Design review of a minibinder against YhcF

The surface covered by the binder combined two helices of the target with a neighboring pair of strands and their loops, and was largely polar, with a few nonpolar patches. The target was YhcF, a GntR-family DNA-binding transcriptional regulator from Bacillota, and the sequence used may be a single domain of it. All structures and outcomes described here were computed, and none was measured in an experiment.

Target sequence: MIFNDNLPIYIQIMNLIKKRIVIGELKEGDKLPSVRELSTELKVNPNTIQRSYQELEREELVFTQRGMGTFVVENKEIIKDLKKNMASNIVKSFITDMKSLGFNPLEIIELINDSVKEVK

Starting design, a minibinder of 90 residues: PPKTAEELFAEFDALVDEVEANKDKFGPKAAEFLQNGAFNVFYDIYYEGEGEEAYEELVAKYDANKDEFPEEAREVYERAKELFEQLLAL

On the target, the helices supplied Val35, Arg36, Pro46, Asn47 and Gln50, while the strands and loops supplied Lys31, Ser34 and the stretch from Thr64 to Gly69. The binder lay across this surface with its first two helices. Each variant was compared with the working design, the best found up to that point.

The first variant, F9L, was predicted to bind better than the starting design. In the binder's first helix, Phe9 had rested against the target's Gln50, whereas the smaller leucine only grazed Gln50 and Gln54. One turn along, the binder's Asp13 gained a hydrogen bond to Gln54, so removing the ring may have let the helix settle closer to this polar patch. The mutation entered the working design.

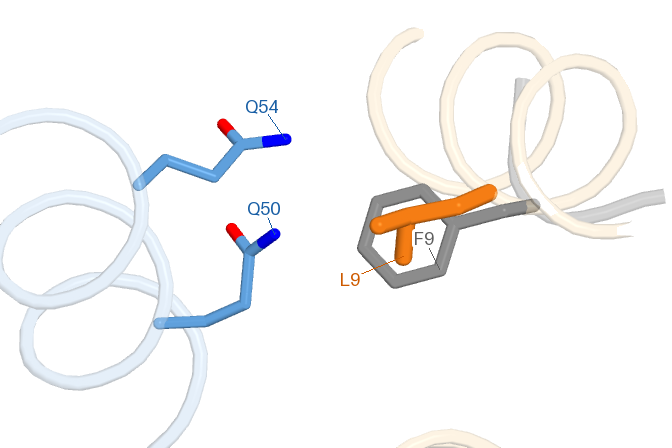
F9L beside the target's Gln50 and Gln54, with the old side chain in gray, the new one in orange and target residues in blue. Throughout, dashed lines are the polar contacts of just the one model drawn; the discussion ignores those that don't recur across predictions.

L90Y came out behind in the prediction and was dropped. The binder's last residue sat in a loop and only brushed the target's Arg66, whether it was leucine or tyrosine. The contacts did not explain the difference.

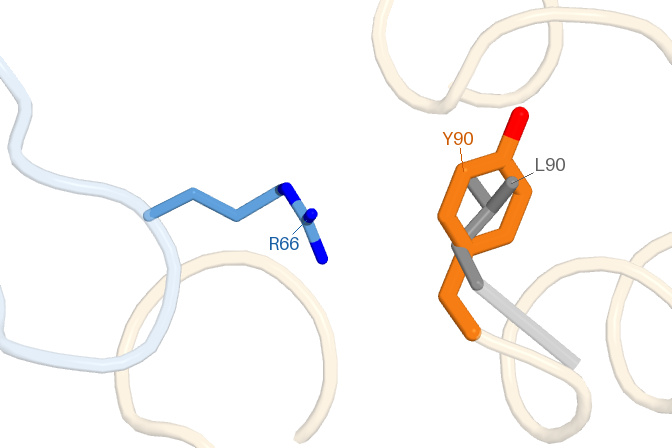
L90Y near the target's Arg66.

E48Q was predicted to bind far more weakly. Glu48, in the binder's second helix, had formed a salt bridge with the target's Lys31 and lain against Ser34. With glutamine there, the binder could not be placed reliably on the target. Glutamine has nearly the shape of glutamate but no charge, which suggested that the charge pairing mattered. Glu48 stayed.

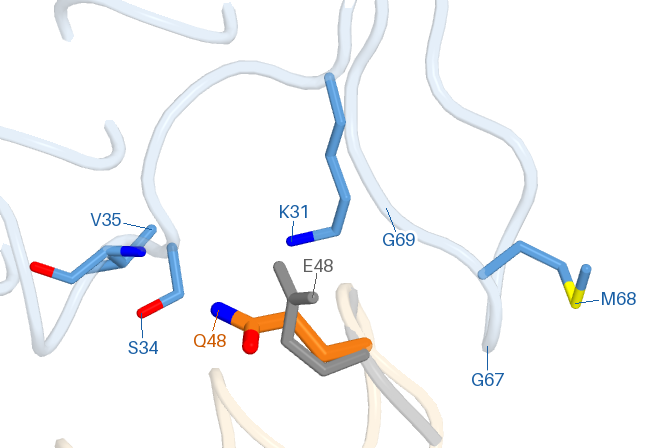
E48Q overlaid on the earlier design's pose, with target residues including Lys31 and Ser34.

E48D was also computed to be strongly unfavorable, and it left the binding arrangement uncertain. Aspartate kept the negative charge but was shorter by one carbon. Taken with the glutamine result, this implied that the position needed both charge and reach to meet the target's Lys31. The mutation was discarded.

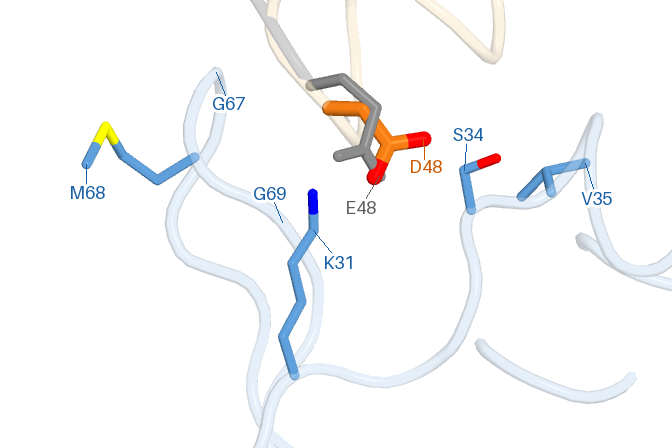
E48D with the target's Lys31, Ser34 and nearby residues.

With D13M, the design was predicted to bind worse. The hydrogen bond from the binder's Asp13 to the target's Gln54 gave way to methionine lying against Gln50. The binder's Tyr43 gained a hydrogen bond to the target's Asn47, but apparently this did not make up for losing a polar partner for the glutamine amide. Asp13 was retained.

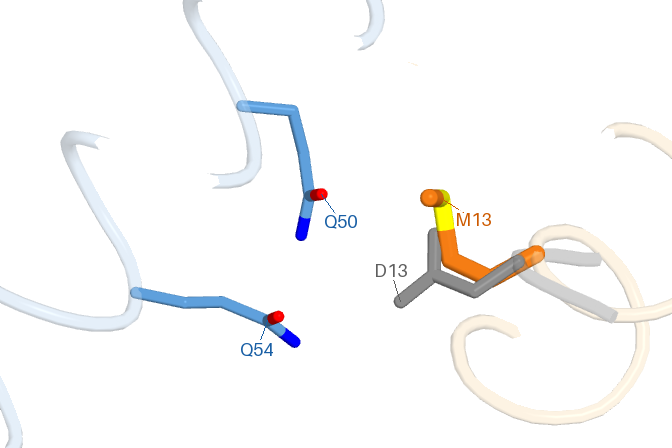
D13M next to the target's Gln50 and Gln54.

D13Q came out about level in the prediction. Glutamine kept the hydrogen bond to the target's Gln54 and added one to Gln50, and the binder's Tyr43 again bonded to Asn47. A neutral polar group could evidently stand in for aspartate, although the extra bonds brought no clear gain. The working design kept Asp13.

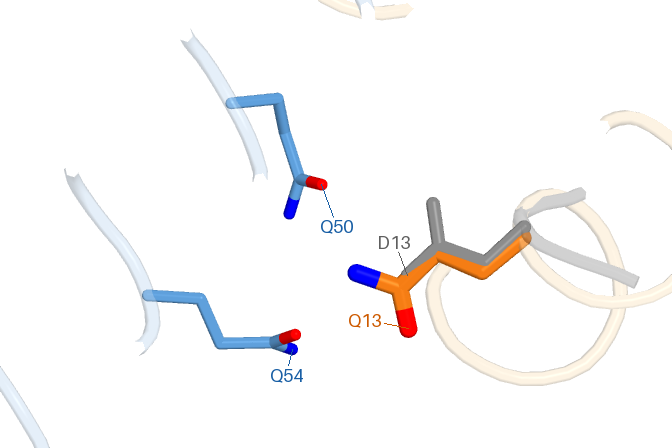
D13Q facing the target's Gln50 and Gln54.

D13E fell far behind in the prediction and was rejected. Where aspartate had bonded to the target's Gln54, glutamate gave no dependable model of the complex. Neither length nor charge alone accounted for this, since the equally long glutamine and the equally charged aspartate were both tolerated. The longer side chain may have carried the charge to an unsuitable spot, but there were no contacts to confirm it.

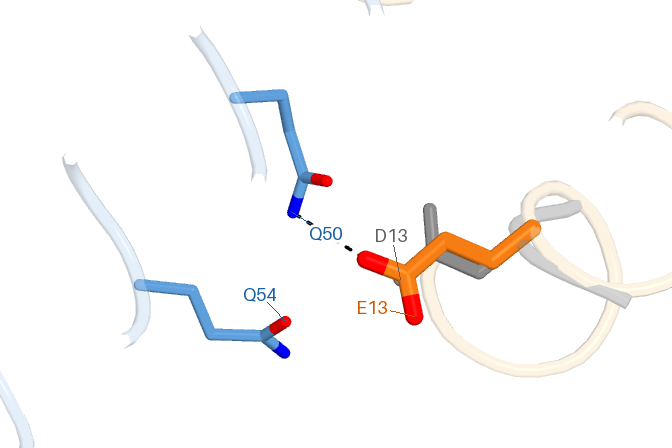
D13E alongside the target's Gln50 and Gln54.

Y43S was predicted to bind much worse. Tyr43, in the binder's second helix, had nestled among the target's Val35, Pro46, Asn47 and Gln50, and the serine variant found no well-defined position on the target. Serine retains a hydroxyl but has no ring, so the likely loss was the broad surface that covered the valine and proline. Tyr43 remained.

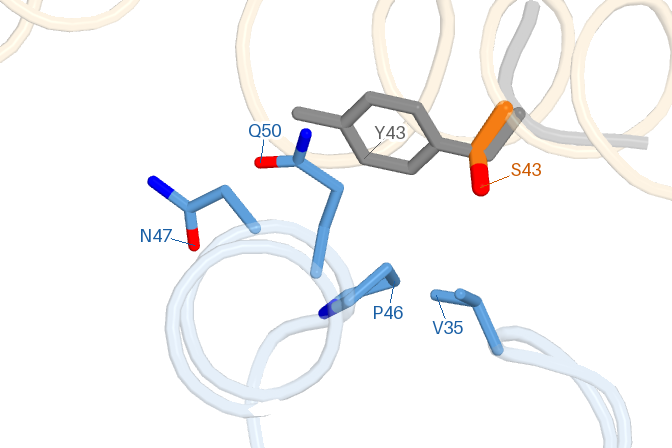
Y43S among the target's Val35, Pro46, Asn47 and Gln50.

L34F came out ahead in the prediction and was carried forward alongside F9L. This position in the binder's second helix made no persistent contact with the target as either leucine or phenylalanine, so the interface offered no explanation. The larger side chain might have improved packing within the binder, though that remained a guess.

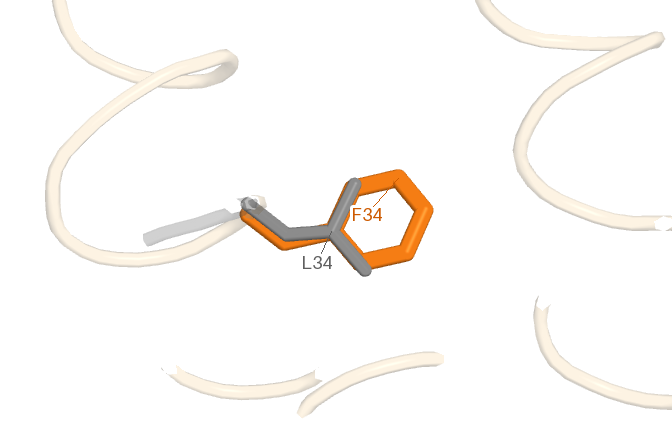
L34F in the binder, with no target residue close enough to be drawn.

For Y47L, the computed effect was strongly unfavorable. The binder's Tyr47 had packed against the target's Val35, Gln50 and Thr64 and hydrogen-bonded to Gln50, while its backbone bonded to the backbone of Gly67, Met68 and Gly69. With leucine, the prediction did not settle on a trustworthy complex. A shorter, purely nonpolar side chain probably could not fill the same space, and it had no hydroxyl to offer Gln50. It was not kept.

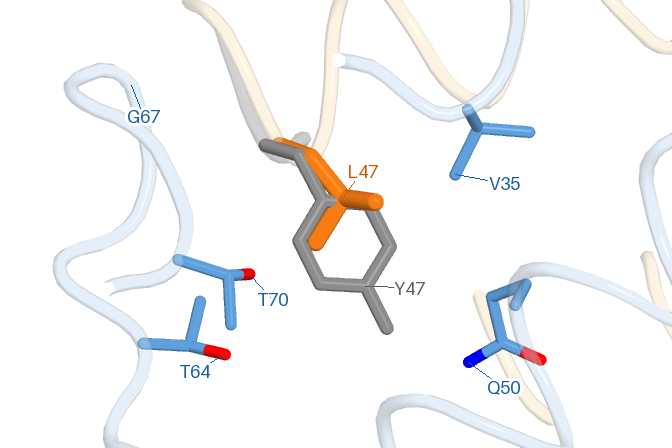
Y47L with target residues including Val35, Gln50 and Thr64.

Y47E was likewise predicted to bind far more weakly, and its placement was also unresolved. Glutamate could accept hydrogen bonds, but it replaced the ring beside the target's Val35 with a charged group. Both replacements had the backbone atoms needed to pair with the target's backbone, which suggested that the tyrosine side chain held this segment in position. Tyr47 stayed in the working design.

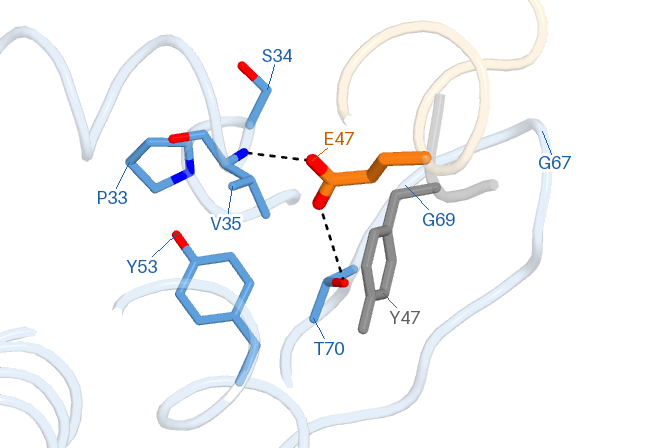
Y47E with target residues including Val35, Tyr53 and Thr70.

L9E came out far behind in the prediction. In place of leucine's light touch, glutamate formed hydrogen bonds with the target's Gln50 and Gln54, and the binder's Gly49 gained a backbone hydrogen bond to Gly67. These gains did not explain the result. One possibility was that stripping water from a charged group, at a position that had been nonpolar, cost more than the bonds returned. Leu9 was retained.

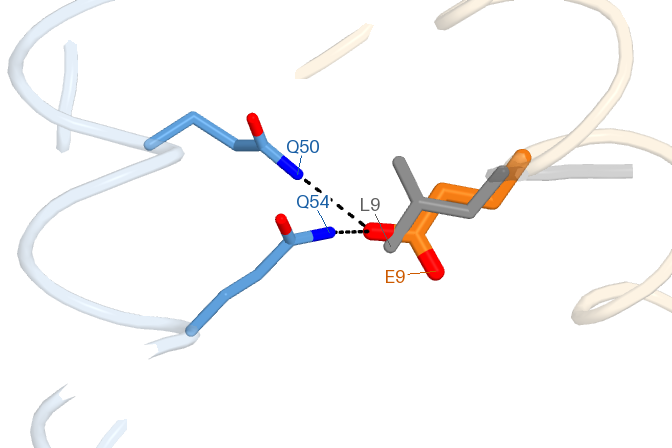
L9E beside the target's Gln50 and Gln54.

D44E was computed to be highly unfavorable and was set aside. Asp44, in the binder's second helix, had formed a salt bridge with the target's Arg36. Glutamate preserved that bridge, lay against the arginine and added a hydrogen bond to Ser34. Nothing in these contacts pointed to a loss, although the extra carbon may have strained the fit where aspartate already reached its partner.

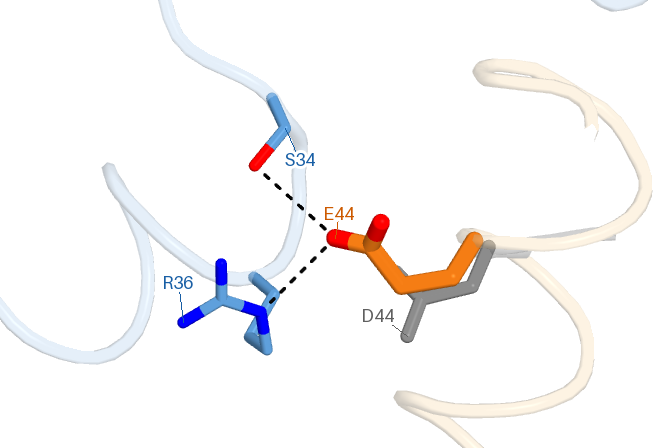
D44E next to the target's Ser34 and Arg36.

L9Y was predicted to bind much more weakly and was not adopted. Leucine had sat lightly against the target's Gln50 and Gln54, while tyrosine gave no reliable arrangement of the two proteins. With phenylalanine and glutamate also behind leucine in the predictions, this position appeared to suit a nonpolar side chain of moderate size.

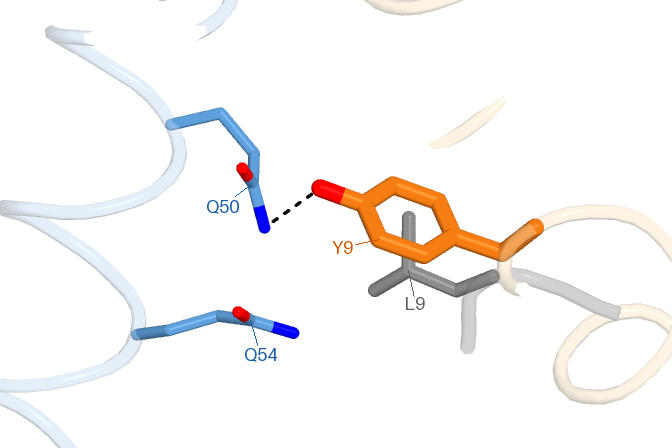
L9Y near the target's Gln50 and Gln54.

N40F was predicted to bind more tightly. Asn40, in the binder's second helix, had lain against the target's Arg36 and Pro46, and phenylalanine kept both contacts while extending to Ser39. An aromatic ring plausibly suited the proline ring and the long arginine side chain better than a small amide did. Elsewhere, the binder's Asp13 gained a hydrogen bond to Gln50, and its Phe39 lost contact with the target's Asn47. The mutation joined F9L and L34F in the working design.

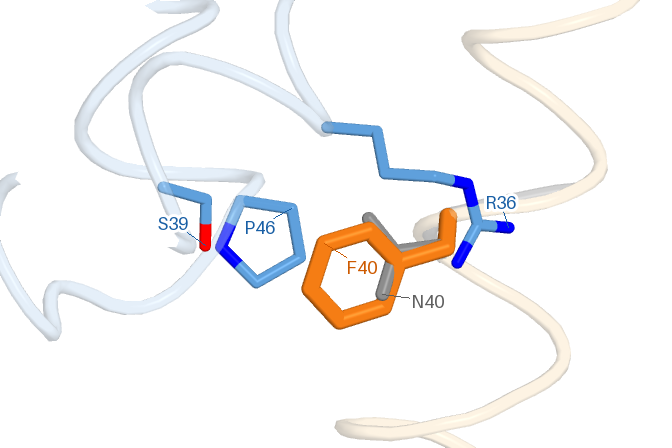
N40F with the target's Arg36, Ser39 and Pro46.

F40Y came out behind in the prediction, so Phe40 stayed. Tyrosine still lay against the target's Arg36 and Ser39 and added a hydrogen bond to the serine, but it no longer packed against Pro46. The hydroxyl may have drawn the ring away from the proline, giving up a more useful nonpolar contact.

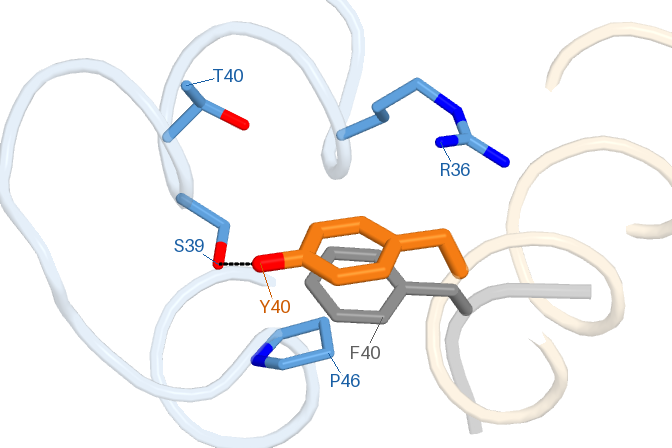
F40Y with the target's Arg36, Ser39, Thr40 and Pro46.

The best design overall carried F9L/L34F/N40F. It was predicted to bind far better than the starting design, and its interface was modelled with confidence.

Final design: PPKTAEELLAEFDALVDEVEANKDKFGPKAAEFFQNGAFFVFYDIYYEGEGEEAYEELVAKYDANKDEFPEEAREVYERAKELFEQLLAL

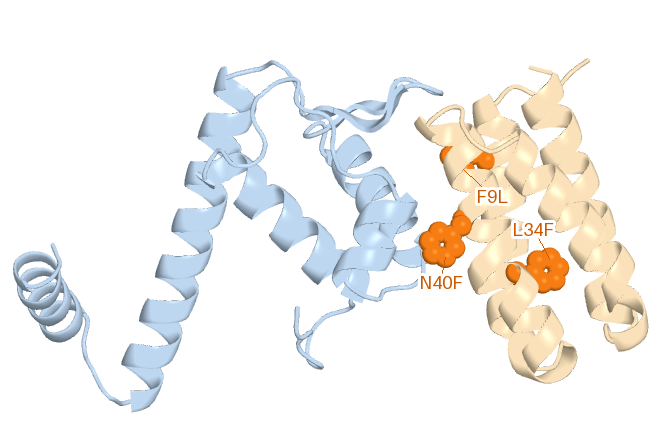
The whole final complex, with the target in pale blue, the binder in pale orange and the side chains that differ from the start as orange spheres.

Against this target, the predictions favored a second helix that presented aromatic rings flanked by precisely sized acids. Binder position 43 was best served by tyrosine over the target's Val35 and Pro46, position 47 by tyrosine among Val35, Gln50 and Thr64, and position 40 by phenylalanine against Arg36, Ser39 and Pro46. The favored salt bridges used aspartate at 44 for the target's Arg36 and glutamate at 48 for its Lys31. The binder's Tyr46 and Tyr47 also paired backbone to backbone with the target's Gly67 to Gly69 segment, although Tyr46 was never varied, nor were the contacting residues Ala5 and Val16.

In the binder's first helix, the predictions favored leucine at 9 and aspartate or glutamine at 13, facing the target's Gln50 and Gln54. Away from the interface, they preferred phenylalanine at 34. They argued against removing the rings at 43 and 47, changing the length of either bridging acid, neutralizing 48, placing a ring or glutamate at 9, placing methionine or glutamate at 13, and using tyrosine at 40 or 90. Added hydrogen bonds were a poor guide by themselves, since several variants gained them and still came out level or behind in the prediction.